# A nanobody against a Nocardiaceae nucleotidyltransferase family protein

The surface covered by our nanobody lay on a nucleotidyltransferase family protein from Nocardiaceae. It comprised a loop-rich stretch near the start of the chain and helices from further along, mixing nonpolar and charged side chains.

The target sequence, possibly a single domain: MTVGHRSAVVLAAGDSRRLGVPKQLLPYRETTLLGATLDMVRSCGFDQIVMTLGKDAEAVRDQVDLAGLDAIEVEDSGSGCGSSLRSAVAAVDRRAGGLVLFLGDQPGIATSTVRRLLTQAEDGEGTSAQIVVTRYRGHAGHPFWLDRSVFPAVIRLRGDKGLWKLIASGRFGTATLEVDTAVPPDVDTWDDYLDLLSAAPT

The starting nanobody: EVQLVESGGGLVQPGGSLRLSCAASGYTGSFLVMGWYRQAPGKGREFVAAITLLGITNYADSVKGRFTISRDNSKNTVYLQMNSLRAEDTAVYYCAAFSPDRRQSEYWGQGTQVTVSS

Backbone model:
Amino acid sequence: MTVGHRSAVVLAAGDSRRLGVPKQLLPYRETTLLGATLDMVRSCGFDQIVMTLGKDAEAVRDQVDLAGLDAIEVEDSGSGCGSSLRSAVAAVDRRAGGLVLFLGDQPGIATSTVRRLLTQAEDGEGTSAQIVVTRYRGHAGHPFWLDRSVFPAVIRLRGDKGLWKLIASGRFGTATLEVDTAVPPDVDTWDDYLDLLSAAPT
Amino acid sequence: EVQLVESGGGLVQPGGSLRLSCAASGYTGSFLVMGWYRQAPGKGREFVAAITLLGITNYADSVKGRFTISRDNSKNTVYLQMNSLRAEDTAVYYCAAFSPDRRQSEYWGQGTQVTVSS
Repeated sequence: MTVGHRSAVVLAAGDSRRLGVPKQLLPYRETTLLGATLDMVRSCGFDQIVMTLGKDAEAVRDQVDLAGLDAIEVEDSGSGCGSSLRSAVAAVDRRAGGLVLFLGDQPGIATSTVRRLLTQAEDGEGTSAQIVVTRYRGHAGHPFWLDRSVFPAVIRLRGDKGLWKLIASGRFGTATLEVDTAVPPDVDTWDDYLDLLSAAPT
Repeated sequence: EVQLVESGGGLVQPGGSLRLSCAASGYTGSFLVMGWYRQAPGKGREFVAAITLLGITNYADSVKGRFTISRDNSKNTVYLQMNSLRAEDTAVYYCAAFSPDRRQSEYWGQGTQVTVSS
């Protein structure tokens, strides 16, 4: 099988702040939360990385290395991640058979998980899986694989829960990638961030 | 115990400058974020500026270009250089600091008065 063009999408358009600092720019190790997440994504060998940015785009461009990324500013970032994903899908290179979806606040995703996801998606001959969901000890999480055949439905999504509703609808063949670890933390609350900072190896 | 102590406030004419300082004592680690908030009479507390441990800054739109935040990590001290002051900058300015300690992650100073009056 020929390895096709590999595209990643990183959703980083959220408005969350702590003490006036955009979540994307909070410290993590020797870089920002978003910077660390992008370092992980870059290490996975994607040919294209599309990233969505919200109202803090200027600050992010000034302070995070976005070299080689297709950064897209989303006008209505407060209406949910469905809006960001719609905008990102339009920018996915036509050569890509699908995309791998990341959140901009999950630097703890293992690169081995991403490689396994891509292998499963690319070795899907004879299967009908159009979506591959990563499952961490019974809990669905990122990253996701979305086959290009899913893109027309993604463009119609609305709200924060739209992608989950699409997956649950049964409209598309769906498979899971089972990962025997706890779900990598994302940062929704300050406690989540502190948990991330206290996690070993970083 | 951790204490944040602000200094440098006072009375200044429009167009003038002040430099606020806030020193933390009793804390042995590094704060992830330090910043300044302000509260005018009868109004809520509003964000002014913040700086992360990595030196990344963010400013309220109303102060961009006039105020500069900086920090000295070796002294756990944050500064706010306020230039081109206006009457609407009149407020009590509070220092805030945010630590990685889950037991108490957020600290506030007692505030320092800045009055801009002709």

Every structure and every change in binding here came from a computer model, and none was measured. Numbering runs sequentially along each chain, without an antibody scheme. Each round made swaps in the baseline, the best design up to then.

## Asn58→Pro and Ser105→Arg

We began with the binder's Asn58, in CDR2, which hydrogen-bonded to the target's Gly20 backbone and lay against Pro22. Ser105, in CDR3, only grazed Arg18 and Trp190.

Predicted affinity following these swaps decreased sharply, and the model could not place the binder reliably. Proline cannot donate a hydrogen bond, and arginine may have repelled Arg18; either could have been responsible.

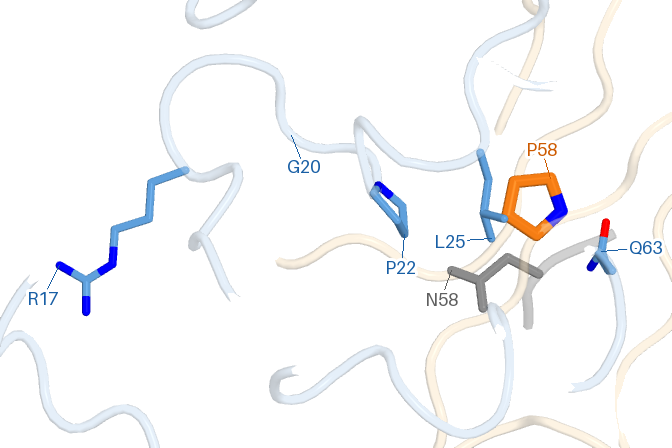
Asn58→Pro near the target's Gly20 and Pro22, with the old side chain gray, the new one orange and target residues blue. Here and below, any dashes link polar atoms that lie close in one sampled model; a bond that most other predictions lack is treated as absent in the text.

## Ala50→Tyr, Phe98→Tyr and Arg102→Tyr

The binder's Ala50, in CDR2, brushed the target's Leu19 and Val21. In CDR3, Phe98 rested on Arg18, Leu19 and Trp190, while Arg102 lay along Leu194 and formed salt bridges with Asp191 and Asp195.

With the tyrosines introduced, computed affinity fell steeply, and no trustworthy complex emerged. Crowding and the loss of a positive charge beside the aspartates were both plausible causes.

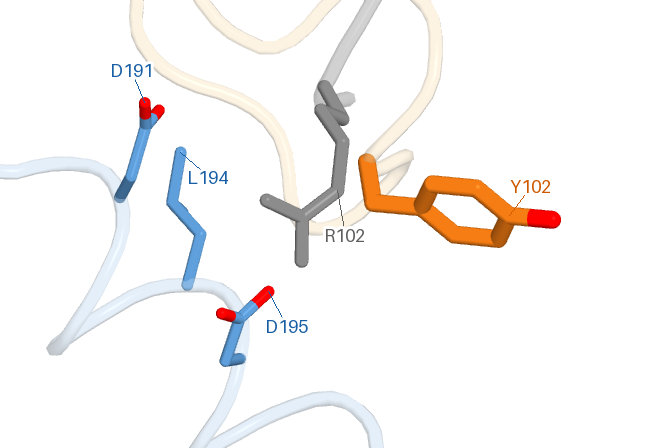
Arg102→Tyr with the target's Asp191, Leu194 and Asp195.

## Ala50→Lys, Thr52→Leu and Ser105→Asn

This round again changed the lightly engaged Ala50 and Ser105, along with CDR2's Thr52, which sat against the target's Val21 and Pro27.

The variant's predicted affinity came out far behind the baseline, with its position on the target uncertain. Larger side chains may not have fitted against the loop, particularly a charged one beside nonpolar residues.

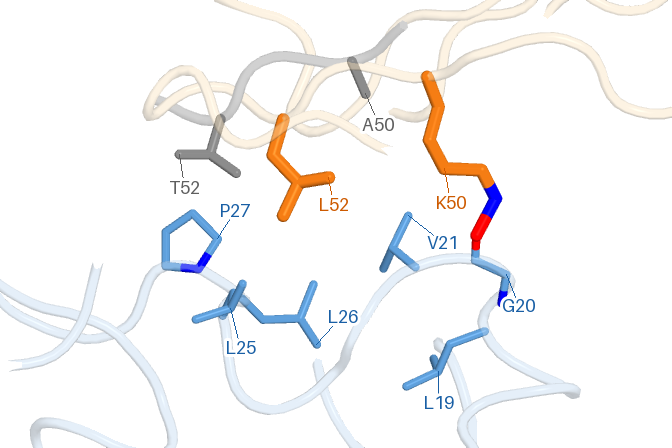
Thr52→Leu and Ala50→Lys beside the target's Leu19, Val21 and Pro27.

## Ala50→Ser and Glu106→Phe

Next, Ala50, at the edge of the target's Leu19 and Val21, changed together with CDR3's Glu106, which formed a salt bridge with Arg18.

Modelled recognition of the target was much poorer, without a dependable binding mode. Phenylalanine could not preserve the charge pair, although the added hydroxyl at position 50 might also have mattered.

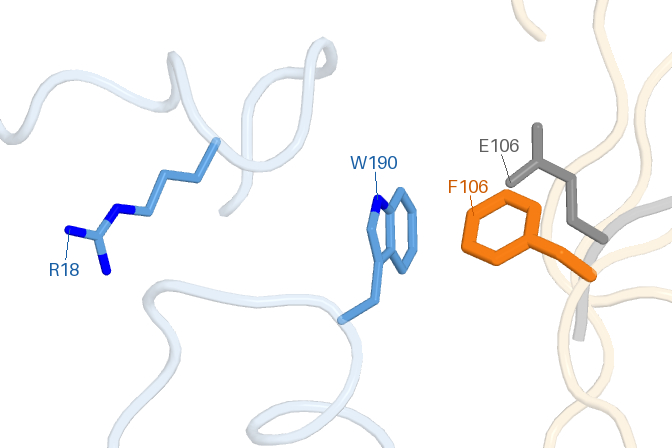
Glu106→Phe with the target's Arg18 and Trp190.

## Phe98→Leu

Here the only swap was at the binder's Phe98, the ring lying against the target's Arg18, Leu19 and Trp190.

As a result, predicted affinity increased, and this became the baseline. Leucine kept the same partners, and the binder's Trp108 now reached Leu19. A smaller, more flexible nonpolar side chain perhaps let the surfaces settle together.

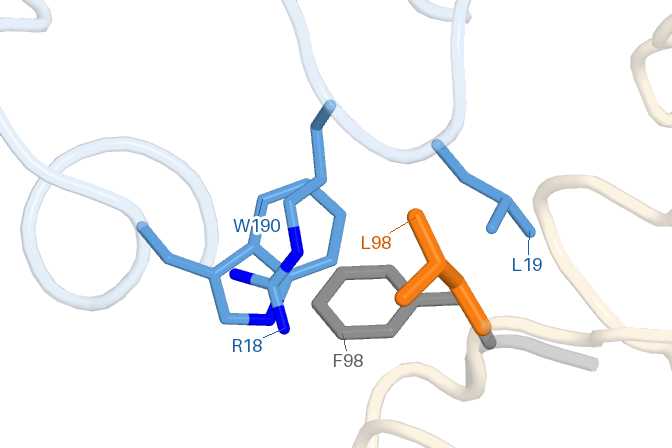
Phe98→Leu among the target's Arg18, Leu19 and Trp190.

## Ile56→Val, Ser99→Leu and Arg102→Leu

CDR2's Ile56 nestled against the target's Leu25, Thr32 and Gln63. CDR3's Ser99 skimmed Trp190, and Arg102 touched Leu194 and paired with Asp195.

Relative to the new baseline, expected affinity decreased greatly, and the docking was unreliable. Lost charge pairing, looser packing at 56 or bulk at 99 could each have contributed.

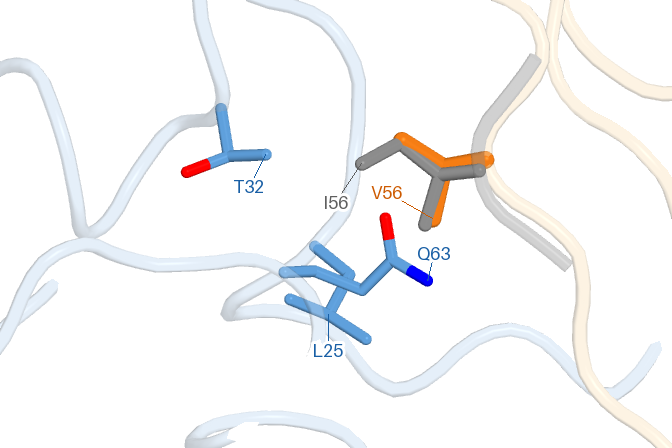
Ile56→Val with the target's Leu25, Thr32 and Gln63.

## Val33→Ile and Arg103→Asp

Val33, in CDR1, contacted the target's Leu19 and Val21. Arg103, in CDR3, had no lasting partner on the target.

With both swaps introduced, predicted affinity rose, and both were carried forward. Ile33 touched Val21 but no longer Leu19, and Asp103 remained unengaged. Elsewhere, the binder's Tyr37 lost its hydrogen bond to Gly20, Ser105 left Trp190, and Trp108 left Leu19. These contacts did not explain the gain.

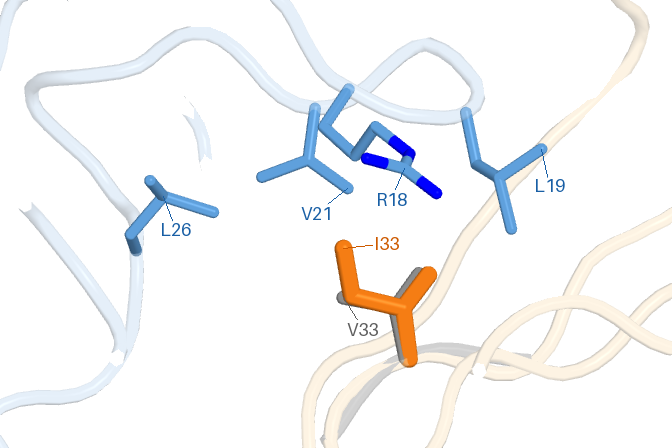
Val33→Ile near the target's Leu19 and Val21.

## Leu32→Tyr, Leu98→Phe and Pro100→Leu

CDR1's Leu32 leaned on the target's Trp190 and Leu197. In CDR3, Leu98 met Arg18, Leu19 and Trp190, and Pro100 just reached Leu194.

Computed affinity came out well behind the baseline, and no convincing arrangement was found. Phenylalanine had already looked less suitable than leucine at 98, and the additional bulk may have crowded the region around Trp190.

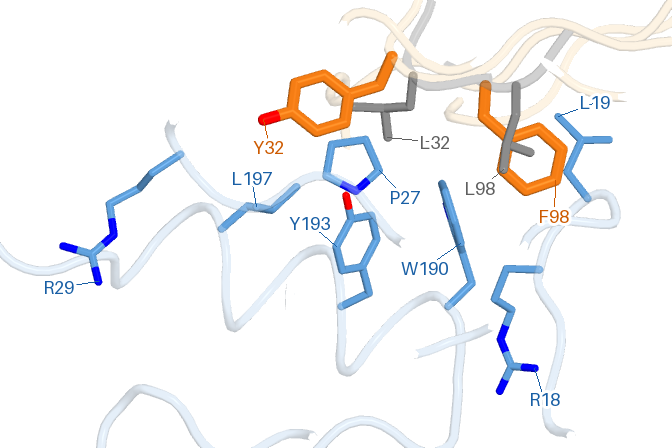
Leu32→Tyr and Leu98→Phe around the target's Leu19, Trp190 and Leu197.

## Leu53→Ile

The binder's Leu53, in CDR2, made only glancing contact with the target's Pro27.

In this variant, predicted recognition was essentially intact, and the baseline stayed. Isoleucine sat more fully against Pro27, but this exchange of similar nonpolar side chains apparently mattered little.

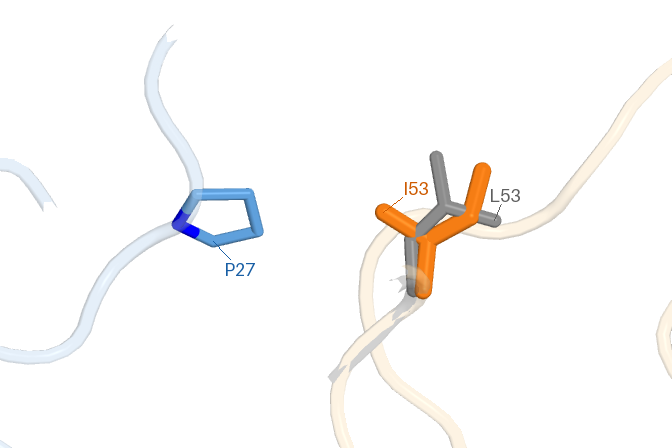
Leu53→Ile beside the target's Pro27.

## Leu32→Ala and Ser99→Leu

We returned to the binder's Leu32, resting on the target's Trp190 and Leu197, and Ser99, at the fringe of Trp190.

As a result of these swaps, modelled affinity decreased markedly. Ala32 kept Trp190 but lost Leu197, while Leu99 merely grazed Trp190 and Leu194. The binder's Ile33 regained Leu19, but Ile56 lost Thr32, and hydrogen bonds from Tyr37 to Leu19 and Thr57 to Gln63 disappeared. The pair seemed to unsettle even distant parts of the interface.

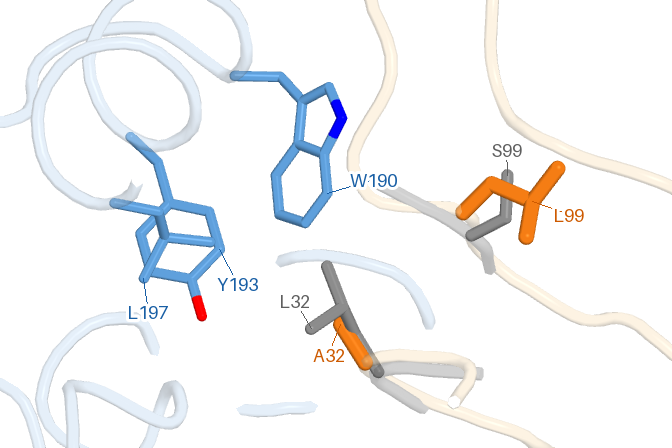
Leu32→Ala and Ser99→Leu near the target's Trp190, Tyr193 and Leu197.

## Leu54→Thr and Leu98→Ile

CDR2's Leu54 spanned the target's Pro27, Glu30 and Thr31, while Leu98 lay against Arg18, Leu19 and Trp190.

Predicted affinity following these swaps decreased. Thr54 retained only Pro27, whereas Ile98 kept leucine's partners. The binder's Ile33 picked up Leu19, and Tyr37 lost its hydrogen bond there. Threonine's shorter reach was a likely cause, though isoleucine's different branching could not be excluded.

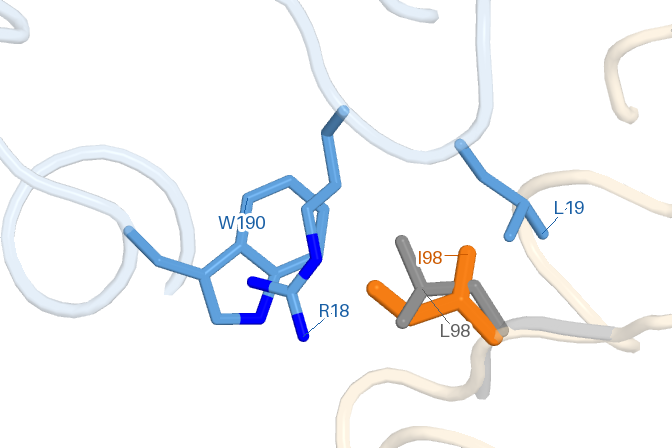
Leu98→Ile with the target's Arg18, Leu19 and Trp190.

## Leu32→Gln, Leu98→Gln and Arg102→Asn

The binder's Leu32 and Leu98 both touched the target's Trp190, with Leu32 also on Leu197 and Leu98 on Arg18 and Leu19. Arg102 lay on Leu194 and paired with Asp191 and Asp195.

With these amides introduced, expected affinity fell heavily. Gln32 hydrogen-bonded to Tyr193 but left Trp190, and Gln98 added a hydrogen bond to Arg18. Asn102 lost the salt bridges and scarcely reached Leu194. The new hydrogen bonds probably could not repay the loss of charge pairing and nonpolar character.

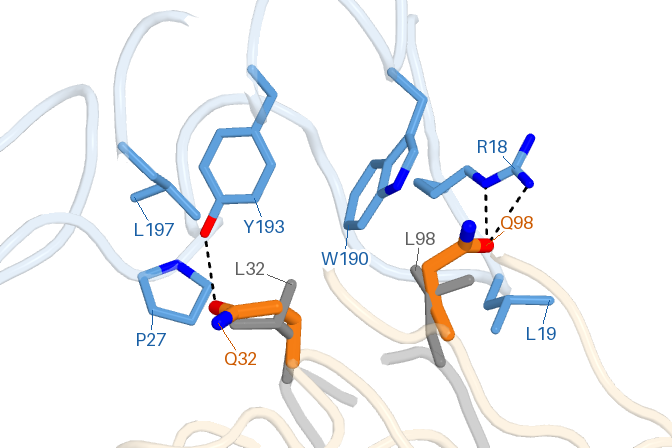
Leu98→Gln and Leu32→Gln with the target's Arg18, Trp190 and Tyr193.

## Thr52→Leu, Ile56→Phe and Asn58→Asp

These swaps all lay in CDR2. Thr52 met the target's Val21 and Pro27, and Ile56 met Leu25, Thr32 and Gln63. Asn58 touched Pro22 and hydrogen-bonded to the Gly20 backbone.

Predicted affinity came out far behind, and the model settled on no credible complex. The larger side chains may have clashed, and aspartate lacks asparagine's hydrogen-bond donor.

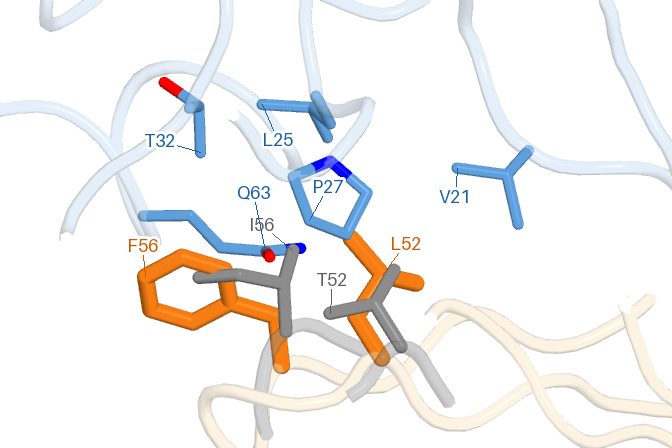
Ile56→Phe and Thr52→Leu near the target's Val21, Leu25, Pro27 and Gln63.

## Leu53→Ile, Ser99→Gly and Ser105→Lys

The binder's Leu53 and Ser99 brushed the target's Pro27 and Trp190, respectively, and Ser105 by now hydrogen-bonded to Arg18.

Computed recognition was better, and this variant became the baseline. Ile53 lay against Pro27, Gly99 still skimmed Trp190, and Lys105 had no stable partner. The binder's Ile33 regained Leu19, Tyr37 moved its hydrogen bond from Leu19 to Gly20, and Asp61 approached the like-charged Glu58. Leu98 and Glu106 both lost their hold on Arg18.

Because Leu53→Ile alone had changed little, the gain probably required at least one of the CDR3 swaps. The contacts offered no clear explanation.

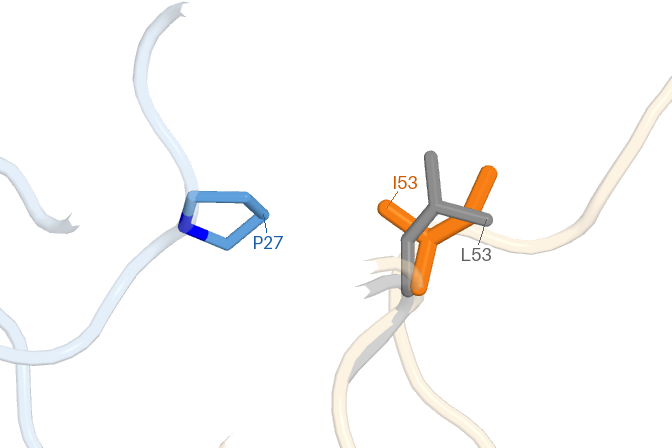
Leu53→Ile with the target's Pro27.

## Ile33→Asn

In this baseline, the binder's Ile33 was tucked against the target's Arg18, Leu19 and Val21.

As a result of the swap, predicted affinity decreased steeply. Asparagine hydrogen-bonded to the Arg18 backbone and kept Val21, but lost Leu19. Further away, the binder's Thr57 lost a hydrogen bond to Gln63, and Lys64 stopped resting on Glu58. Burying a polar amide where valine and isoleucine had fitted probably cost more than its hydrogen bond returned.

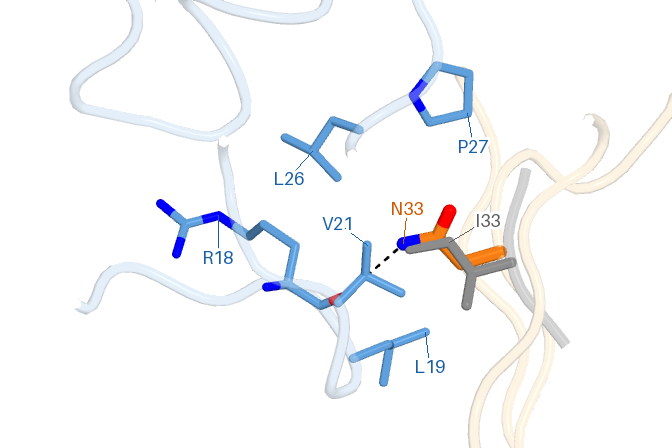
Ile33→Asn against the target's Arg18, Leu19 and Val21.

## Pro100→Tyr

CDR3's Pro100 lay at the margin of the target's Trp190 and Leu194.

Predicted affinity following this swap was roughly maintained, and the baseline stayed. Tyrosine reached Leu197, and the binder's Leu98 regained Arg18, while Lys64 no longer rested on Glu58. This position apparently had room for a ring but little to gain from it.

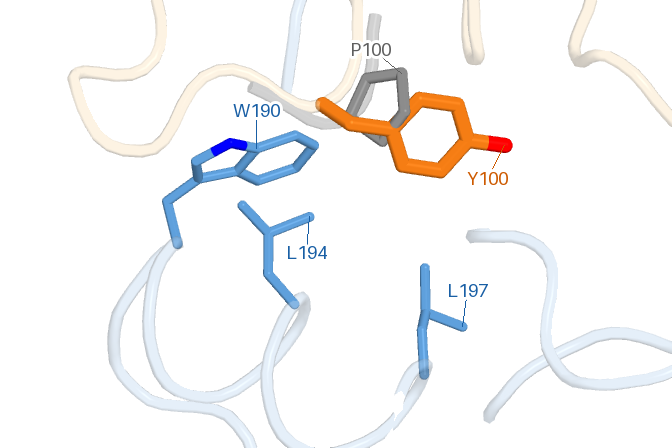
Pro100→Tyr near the target's Trp190, Leu194 and Leu197.

## What this target wanted

The best design carried Val33→Ile, Leu53→Ile, Phe98→Leu, Ser99→Gly, Arg103→Asp and Ser105→Lys. Its predicted binding was far better than the starting nanobody's, with a confidently modelled interface.

Its sequence: EVQLVESGGGLVQPGGSLRLSCAASGYTGSFLIMGWYRQAPGKGREFVAAITILGITNYADSVKGRFTISRDNSKNTVYLQMNSLRAEDTAVYYCAALGPDRDQKEYWGQGTQVTVSS

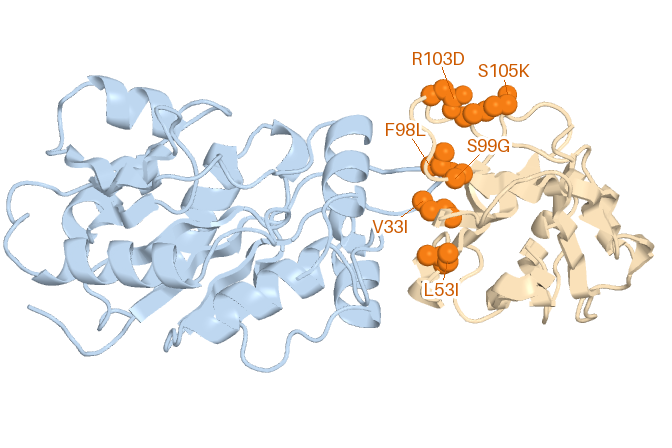
The final complex, with the target pale blue, the binder pale orange and the changed side chains as orange spheres.

The predictions favored medium-sized nonpolar side chains against the target's Leu19, Val21 and Trp190. The clearest evidence came from single swaps in the binder: leucine over phenylalanine at 98, and isoleucine over asparagine at 33. The framework's Tyr37 and Phe47 also covered the target's loop, but were never varied.

Combined swaps suggested, less firmly, keeping Leu32 on Trp190 and a positive Arg102 beside Asp191 and Asp195. In CDR2, they favored a compact Thr52, nonpolar Leu54 and Ile56, and Asn58 bonding to the Gly20 backbone. Position 53 tolerated isoleucine and position 100 tolerated tyrosine, while the salt bridge from Glu106 to Arg18 appeared dispensable in the final design.

On these predictions, the things to avoid were added bulk at 50 or 52, shortened side chains at 32 or 54, a neutral residue at 102, and polar groups in place of nonpolar packing, even when they gained a hydrogen bond.